# Exploring changes to a minibinder for ribosomal protein uL30

The target is the archaeal large ribosomal subunit protein uL30.

Target sequence: MKMTAFIVIRVRATVGVRGDIQETMKLVGLNRPNHAVVLPESDSYRGMLQKMKDYVTWGEADEETLAAMISARGKIVGDYAVTDDYIKEKTEFGSIADLSKAIIAGEYKVRDVEGMKPVFRLHPPVKGFEGNKHSFKEGGALGYRGEAINDLVKRMI

Starting binder sequence: DKLLDDFMFFFRDYGFDKIDEFVEDFFKISKKEHEKLYNEYIKEFKKFFDKESKKFSKIPKELRKYLKEYLLYSLKEVYEEAKSQ

Co-folded model of the target and the binder:
Amino acid sequence: MKMTAFIVIRVRATVGVRGDIQETMKLVGLNRPNHAVVLPESDSYRGMLQKMKDYVTWGEADEETLAAMISARGKIVGDYAVTDDYIKEKTEFGSIADLSKAIIAGEYKVRDVEGMKPVFRLHPPVKGFEGNKHSFKEGGALGYRGEAINDLVKRMI
Amino acid sequence: DKLLDDFMFFFRDYGFDKIDEFVEDFFKISKKEHEKLYNEYIKEFKKFFDKESKKFSKIPKELRKYLKEYLLYSLKEVYEEAKSQ
Repeated sequence: MKMTAFIVIRVRATVGVRGDIQETMKLVGLNRPNHAVVLPESDSYRGMLQKMKDYVTWGEADEETLAAMISARGKIVGDYAVTDDYIKEKTEFGSIADLSKAIIAGEYKVRDVEGMKPVFRLHPPVKGFEGNKHSFKEGGALGYRGEAINDLVKRMI
Repeated sequence: DKLLDDFMFFFRDYGFDKIDEFVEDFFKISKKEHEKLYNEYIKEFKKFFDKESKKFSKIPKELRKYLKEYLLYSLKEVYEEAKSQ
């Protein structure tokens, strides 16, 4: 059983052009550069990621990075931070770390946490993106980057 | 650090809000006026950034310059993409 969650970060602005790509980014919640979402692994989401590949970067979250992102940038209704106490109160998990483990395992979703906002507003990465119009494979910033997504997240929280 | 967050999010949000406004204005005017519009947005962004970033003197100068250049580059990228439409 292969269980994972993707962290997906929007890299590029758009010119407001209507189309399948813009609709896909809106559907997953990526309405602004530097915003991030957590998507469960599925063939449907992999198809959406391929459609967005020239505007986003993504990869498999590790537990440490996901927990750090939720702790640093997670928000609930009223724009309050997500805390271990909040997770303990609203879910069966005792901490952000335990929640993150369950999300990675495909057992829980960010949107399953009552009151938690599904989009993480990150800041621009310290030391910048690699290159905006090229894929990560080519030495740029776009597309699939595997576990390297975790290093990028750490530069944006 | 709250100061770093305040700096990054304030200017990032300002910058992308201005980029969104630029795109909207771009498609409302004739092709002859596009470069003038772009230059006006560049000028106003630099003026605002330079004026307001003085309030964040504790943020390293190189990081303030990085964010300014990042946002200006993002506007340029959008301008070039819009022209190709």

All structures and outcomes here come from computed predictions of the interface, not from measurements of binding.

## D to N at position 5, Y to A at position 66

What happens when the starting binder gives up a charge on helix 1 and a ring on helix 3?

The pair is predicted to be deleterious. Binder D5 forms a salt bridge with target R73, while binder Y66 hydrogen-bonds to the backbone of target P125 and rests against G128. The new design cannot be placed reliably on the target, so its contacts are unknown, and either change could be responsible. The starting binder remains the current lead.

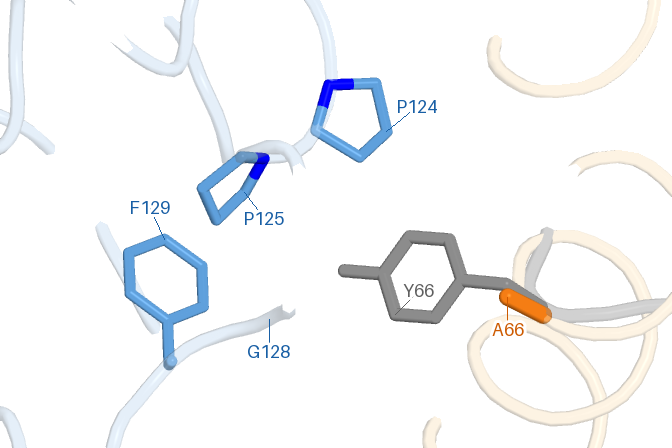
Y to A at position 66, overlaid on the earlier pose near target P125 and G128, with the old side chain gray, the new one orange and target residues blue. Throughout, dashed lines are the polar contacts of just the one model drawn; some don't hold up in repeat predictions, and the text doesn't count them.

## D to N at position 13, Q to M at position 85

How does the binder fare with an amide in helix 1 and methionine at its tail?

These changes are predicted to diminish binding. In the current lead, binder D13 pairs with target R121, and binder Q85 touches target V17. No dependable arrangement emerges for the new complex. Asparagine cannot form a salt bridge, which may matter, but its effect cannot be separated from methionine's. Neither change is kept.

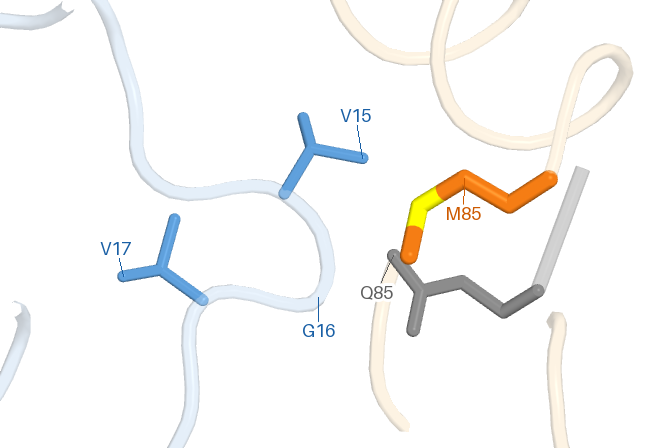
Q to M at position 85, beside target V15, G16 and V17.

## Y to W at position 66

What does a larger aromatic side chain do at this spot on helix 3?

It is predicted to boost binding. Tyrosine's hydrogen bond to the target P125 backbone disappears, but tryptophan keeps the contact with target G128 and also lies against P124, P125 and K127. Aromatic faces often sit well on prolines, so broader coverage of this loop probably outweighs the lost bond. This design becomes the current lead.

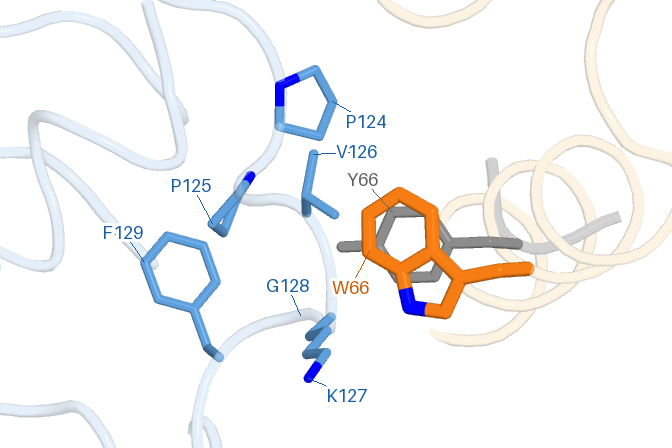
Y to W at position 66, along the target stretch from P124 to F129.

## D to W at position 5, A to Y at position 82, Q to F at position 85

What follows from placing aromatic rings near both ends of the binder?

The combination is predicted to be strongly deleterious. Beforehand, binder D5 pairs with target R73, binder A82 grazes target V15, and binder Q85 leans on target G16. The new design's placement is too uncertain to assign contacts. Lost charge pairing and crowding are both plausible causes, and the current lead stands.

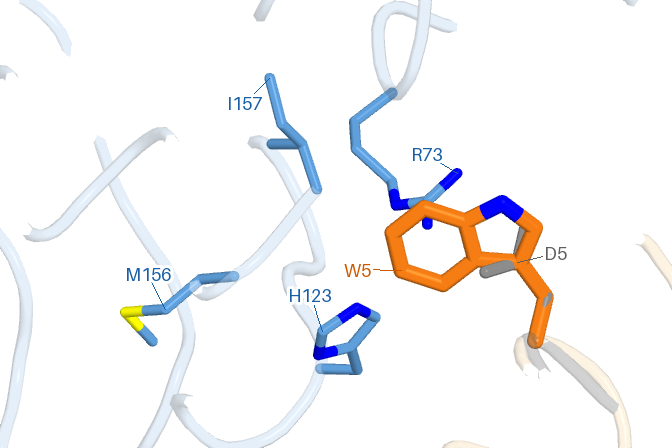
D to W at position 5, overlaid on the earlier pose near target R73 and H123.

## R to M at position 12, E to W at position 77

How does the interface respond when two charged binder residues become hydrophobic?

The exchange is predicted to be beneficial. Binder R12, on helix 1, hydrogen-bonds to target N34 and the L122 backbone, but sits near the positive target R121. Methionine gives up those bonds and packs against target N34 and P124, probably relieving repulsion. Binder F9 also gains contact with target R121, though a few packing contacts elsewhere are lost.

On helix 3, binder W77 lies against target N132 and K133, where glutamate had hydrogen-bonded to the first and touched the second. Neither change is tested alone, and both pass into the current lead.

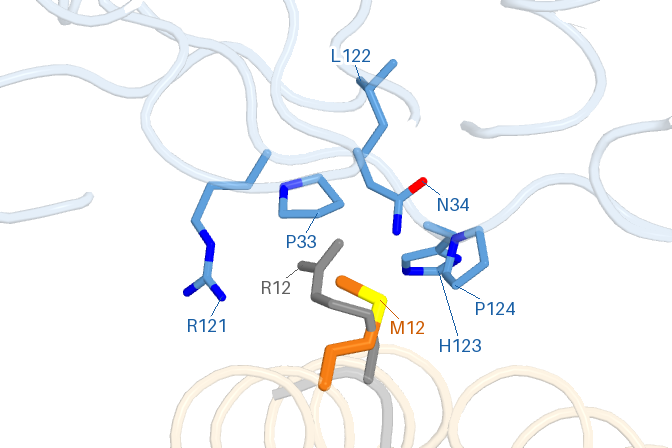
R to M at binder position 12, near target N34, R121 and P124.

## V to N at position 78, E to D at position 80

What is the effect of two short polar side chains on helix 3?

Together they are predicted to diminish binding, and both are dropped. Binder N78 still touches target V15, as valine did, but an amide is probably a poorer partner for that nonpolar side chain. Binder D80 also loses glutamate's faint contact with target K133, so the cost may be shared.

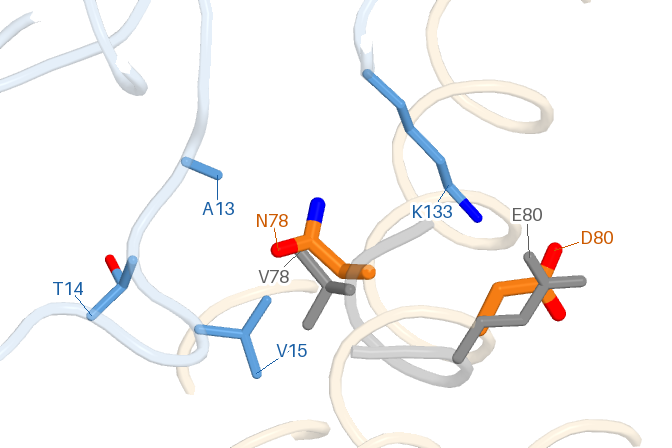
V to N at position 78 and E to D at position 80, with target V15 and K133.

## G to A at position 15, W to E at position 77, E to R at position 81

What comes of rearranging the charges on helix 3 while replacing a glycine in helix 1?

This set is predicted to boost binding. The restored binder E77 trades tryptophan's packing on target N132 and K133 for a salt bridge with target R12, previously the partner of binder E81. Binder R81 keeps the contact with target V15, lies along target R12 and hydrogen-bonds to the target A13 backbone. The nearby glutamate may make two adjacent arginines tolerable.

Binder A15, like the glycine, has no consistent target contact, but may steady its helix. Target R32 also switches a salt bridge from binder D20 to D13. Credit belongs to the combination, which becomes the current lead.

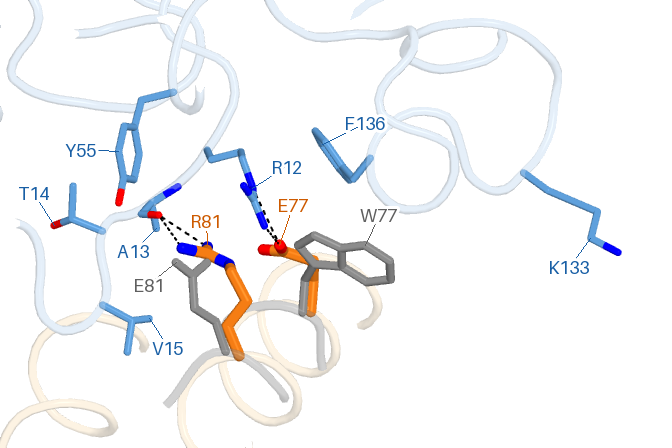
E to R at position 81 and W to E at position 77, around target R12, A13, V15 and K133.

## D to S at position 17, A to F at position 82

Where does a smaller residue on helix 1, with a larger one on helix 3, leave the design?

The net effect is predicted to be neutral. Binder S17 only brushes target R32, which loses its salt bridges to binder D17 and D13 but regains one with D20. Binder F82 reaches target G16, whereas alanine only skimmed V15. Gains and losses may cancel, and the current lead is retained.

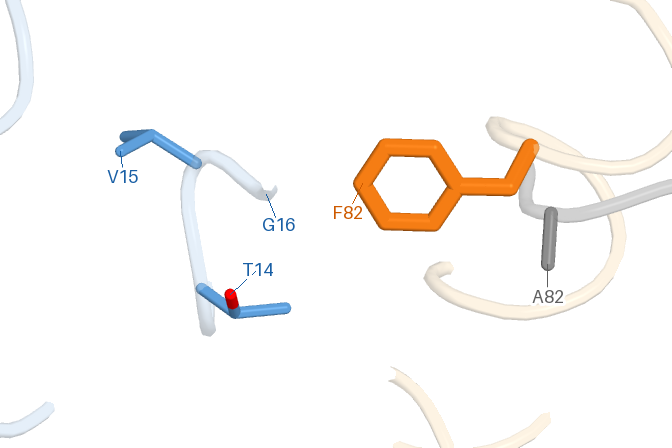
A to F at position 82, beside target T14, V15 and G16.

## F to M at position 16

What happens when a flexible hydrophobic chain replaces a ring in helix 1?

This single change is predicted to diminish binding sharply. Both side chains pack against target R32 and P33, so the partners alone do not explain it. A flat, rigid ring plausibly fits arginine and proline better. The bridge from binder D13 to target R32 also goes, as do the contacts of binder Q85 with target V15. Phenylalanine stays.

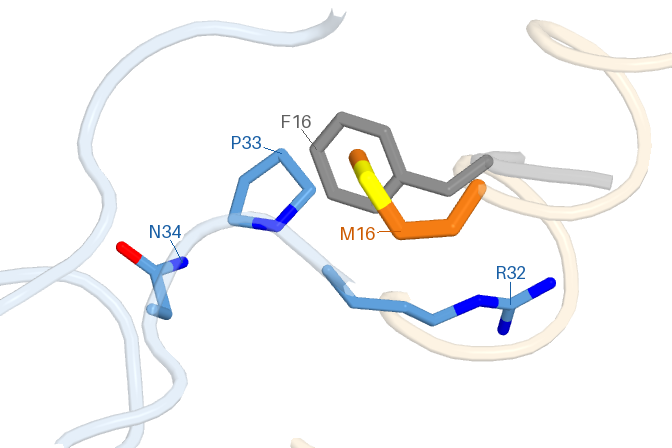
F to M at position 16, next to target R32, P33 and N34.

## F to Y at position 16, Y to F at position 41, R to E at position 81

How do two conservative aromatic swaps combine with a return to glutamate?

They are predicted to be deleterious as a group. Binder Y16 keeps the packing on target R32 and P33, and binder position 41, on helix 2, has no lasting target contact either way. Binder E81 pairs with target R12, but binder E77 loses that bridge, and arginine's bond to the target A13 backbone is gone. This rearrangement may be the cost, although the aromatic swaps could contribute. Nothing carries forward.

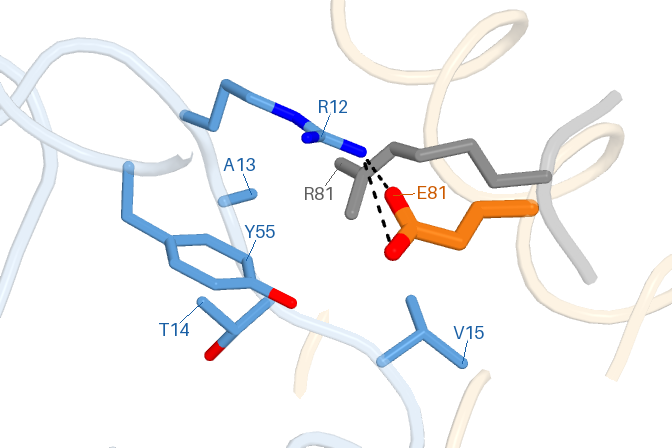
R to E at position 81, near target R12, A13 and V15.

## M to K at position 12, R to E at position 81, A to V at position 82

What if that glutamate comes instead with a neighbouring valine and a lysine on helix 1?

This design is predicted to diminish binding greatly and is set aside. Binder K12 keeps methionine's contact with target P124, touches N34 and bonds to the P33 backbone, but may revive repulsion near target R121. Binder E81 engages target R12 and Y55 while losing A13 and V15, and binder V82 lacks alanine's light touch on target V15. Binder L4 and D5 also let go of target H123. New polar bonds do not guarantee a better prediction.

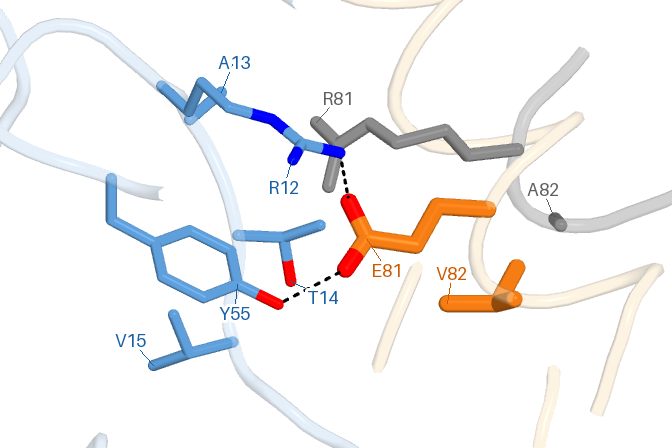
R to E at position 81 and A to V at position 82, with target R12, V15 and Y55.

## L to S at position 4, D to Q at position 13, F to D at position 16

How does helix 1 respond to three new polar side chains?

The outcome is predicted to be severely deleterious. In the current lead, which stays, binder L4 touches target H123, binder D13 bridges target R32 and R121, and binder F16 covers target R32 and P33. The new design finds no trustworthy docking position. Losing the ring is a likely contributor, given the earlier methionine result at position 16.

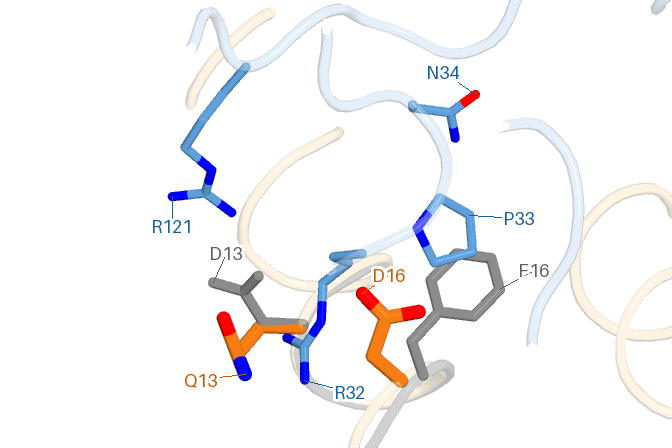
F to D at position 16 and D to Q at position 13, overlaid on the earlier pose near target R32, P33 and R121.

## Q to Y at position 85

What does a ring at the binder's last residue do on its own?

It is predicted to be neutral. Glutamine already touches target V15 and hydrogen-bonds to its backbone, and tyrosine extends both kinds of contact to target G16. The additions bring no clear advantage, perhaps because a chain end is mobile. The current lead keeps glutamine.

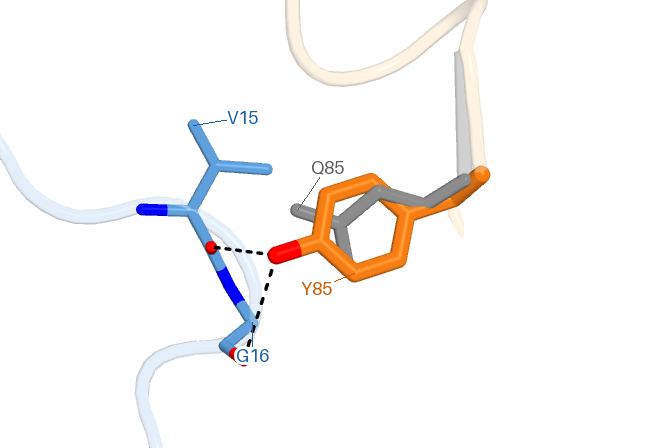
Q to Y at position 85, beside target V15 and G16.

## R to N at position 81, A to M at position 82

What results from changing two neighbours near the end of helix 3?

Binding is predicted to diminish markedly. Binder N81 hydrogen-bonds to target T14 but gives up arginine's contacts with target R12, A13 and V15, probably for lack of reach. Binder M82 merely trades a glancing contact with target V15 for one with G16. Farther away, binder L4 and D5 lose target H123. Both changes are discarded.

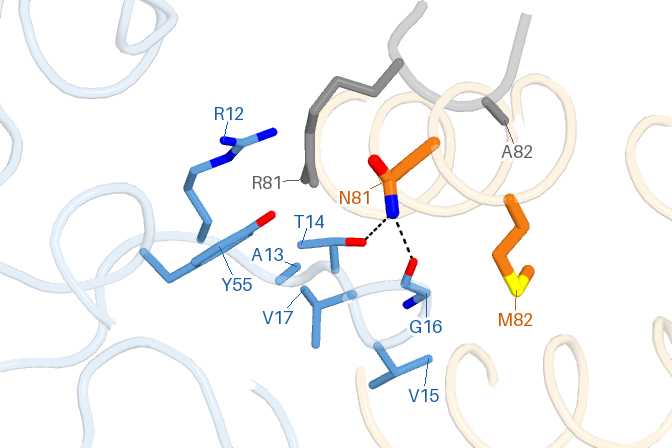
R to N at position 81 and A to M at position 82, along target R12 through V17.

## D to Y at position 5, E to Y at position 77

How do tyrosines compare with acids on helices 1 and 3?

They are predicted to be highly deleterious. Binder Y5 and Y77 still meet target R73 and R12 respectively, but packing replaces the salt bridges, and the hydrogen bond from binder D5 to target H123 is lost. These arginines appear to favor negative partners, though neither change is isolated. The current lead holds.

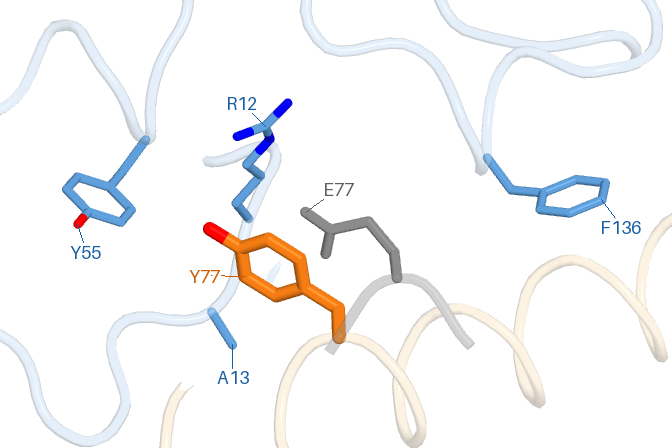
E to Y at position 77, near target R12, Y55 and F136.

## D to Y at position 5, E to D at position 77, V to W at position 78

What if tyrosine at position 5 accompanies a shorter acid and a bulky ring on helix 3?

The trio is predicted to diminish binding substantially and is not adopted. Binder D77 preserves the bridge to target R12, and binder W78 keeps the contact with target V15 while bonding to the T14 backbone. Binder Y5, however, again only packs on target R73, and binder F27 loses target V15. Every design that replaces binder D5 fares worse, which suggests that acid matters, although it is never changed alone.

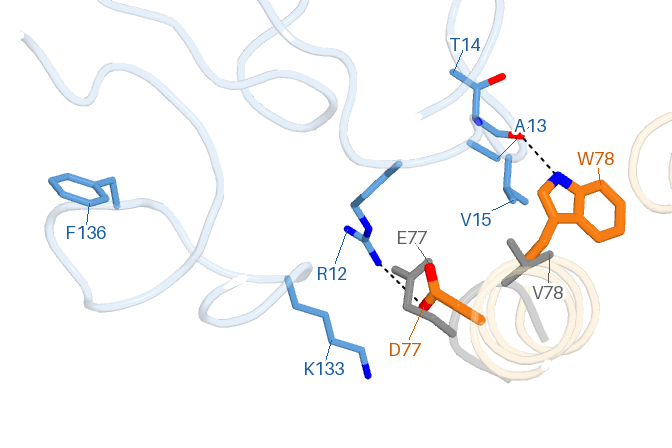
V to W at position 78 and E to D at position 77, near target R12, T14 and V15.

## The final design and what the target wants

The best design overall is the one that introduces A15 and R81 into the binder. It differs from the start by R to M at position 12, G to A at position 15, Y to W at position 66 and E to R at position 81. Its interface is modelled with confidence, and its predicted binding is far better than that of the starting binder.

Final sequence: DKLLDDFMFFFMDYAFDKIDEFVEDFFKISKKEHEKLYNEYIKEFKKFFDKESKKFSKIPKELRKWLKEYLLYSLKEVYERAKSQ

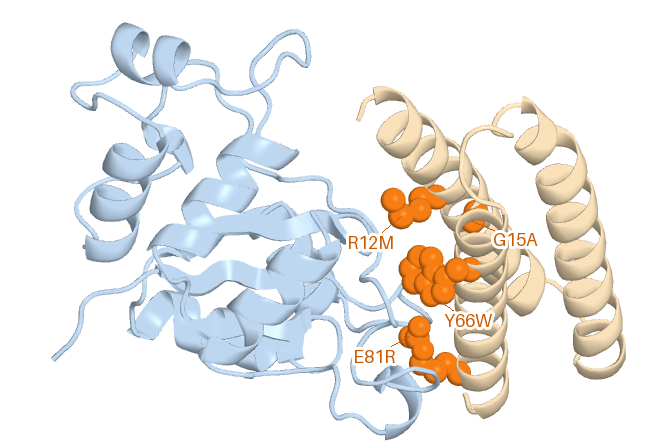
The whole final complex, with the target pale blue, the binder pale orange and the side chains that differ from the start as orange spheres.

The predictions favor a binder that grips the target's loops with helices 1 and 3. The clearest evidence, from single changes, supports two aromatic residues: binder F16 against target R32 and P33, and binder W66 against target P124 and P125.

Evidence from combined changes favors acids facing the target's arginines: binder D5 for target R73, binder D13 for target R32 and R121, and binder E77 for target R12. It also favors an uncharged, hydrophobic residue at binder position 12, a compact nonpolar one at 78 against target V15, and a long arginine at 81 that reaches the target A13 backbone.

The predictions argue against removing the ring at binder position 16, placing positive charge at 12, shortening the side chain at 81 or giving up the acids at 5 and 13. Extra aromatic bulk at binder position 82 or 85 offers no predicted gain, even where it adds contacts.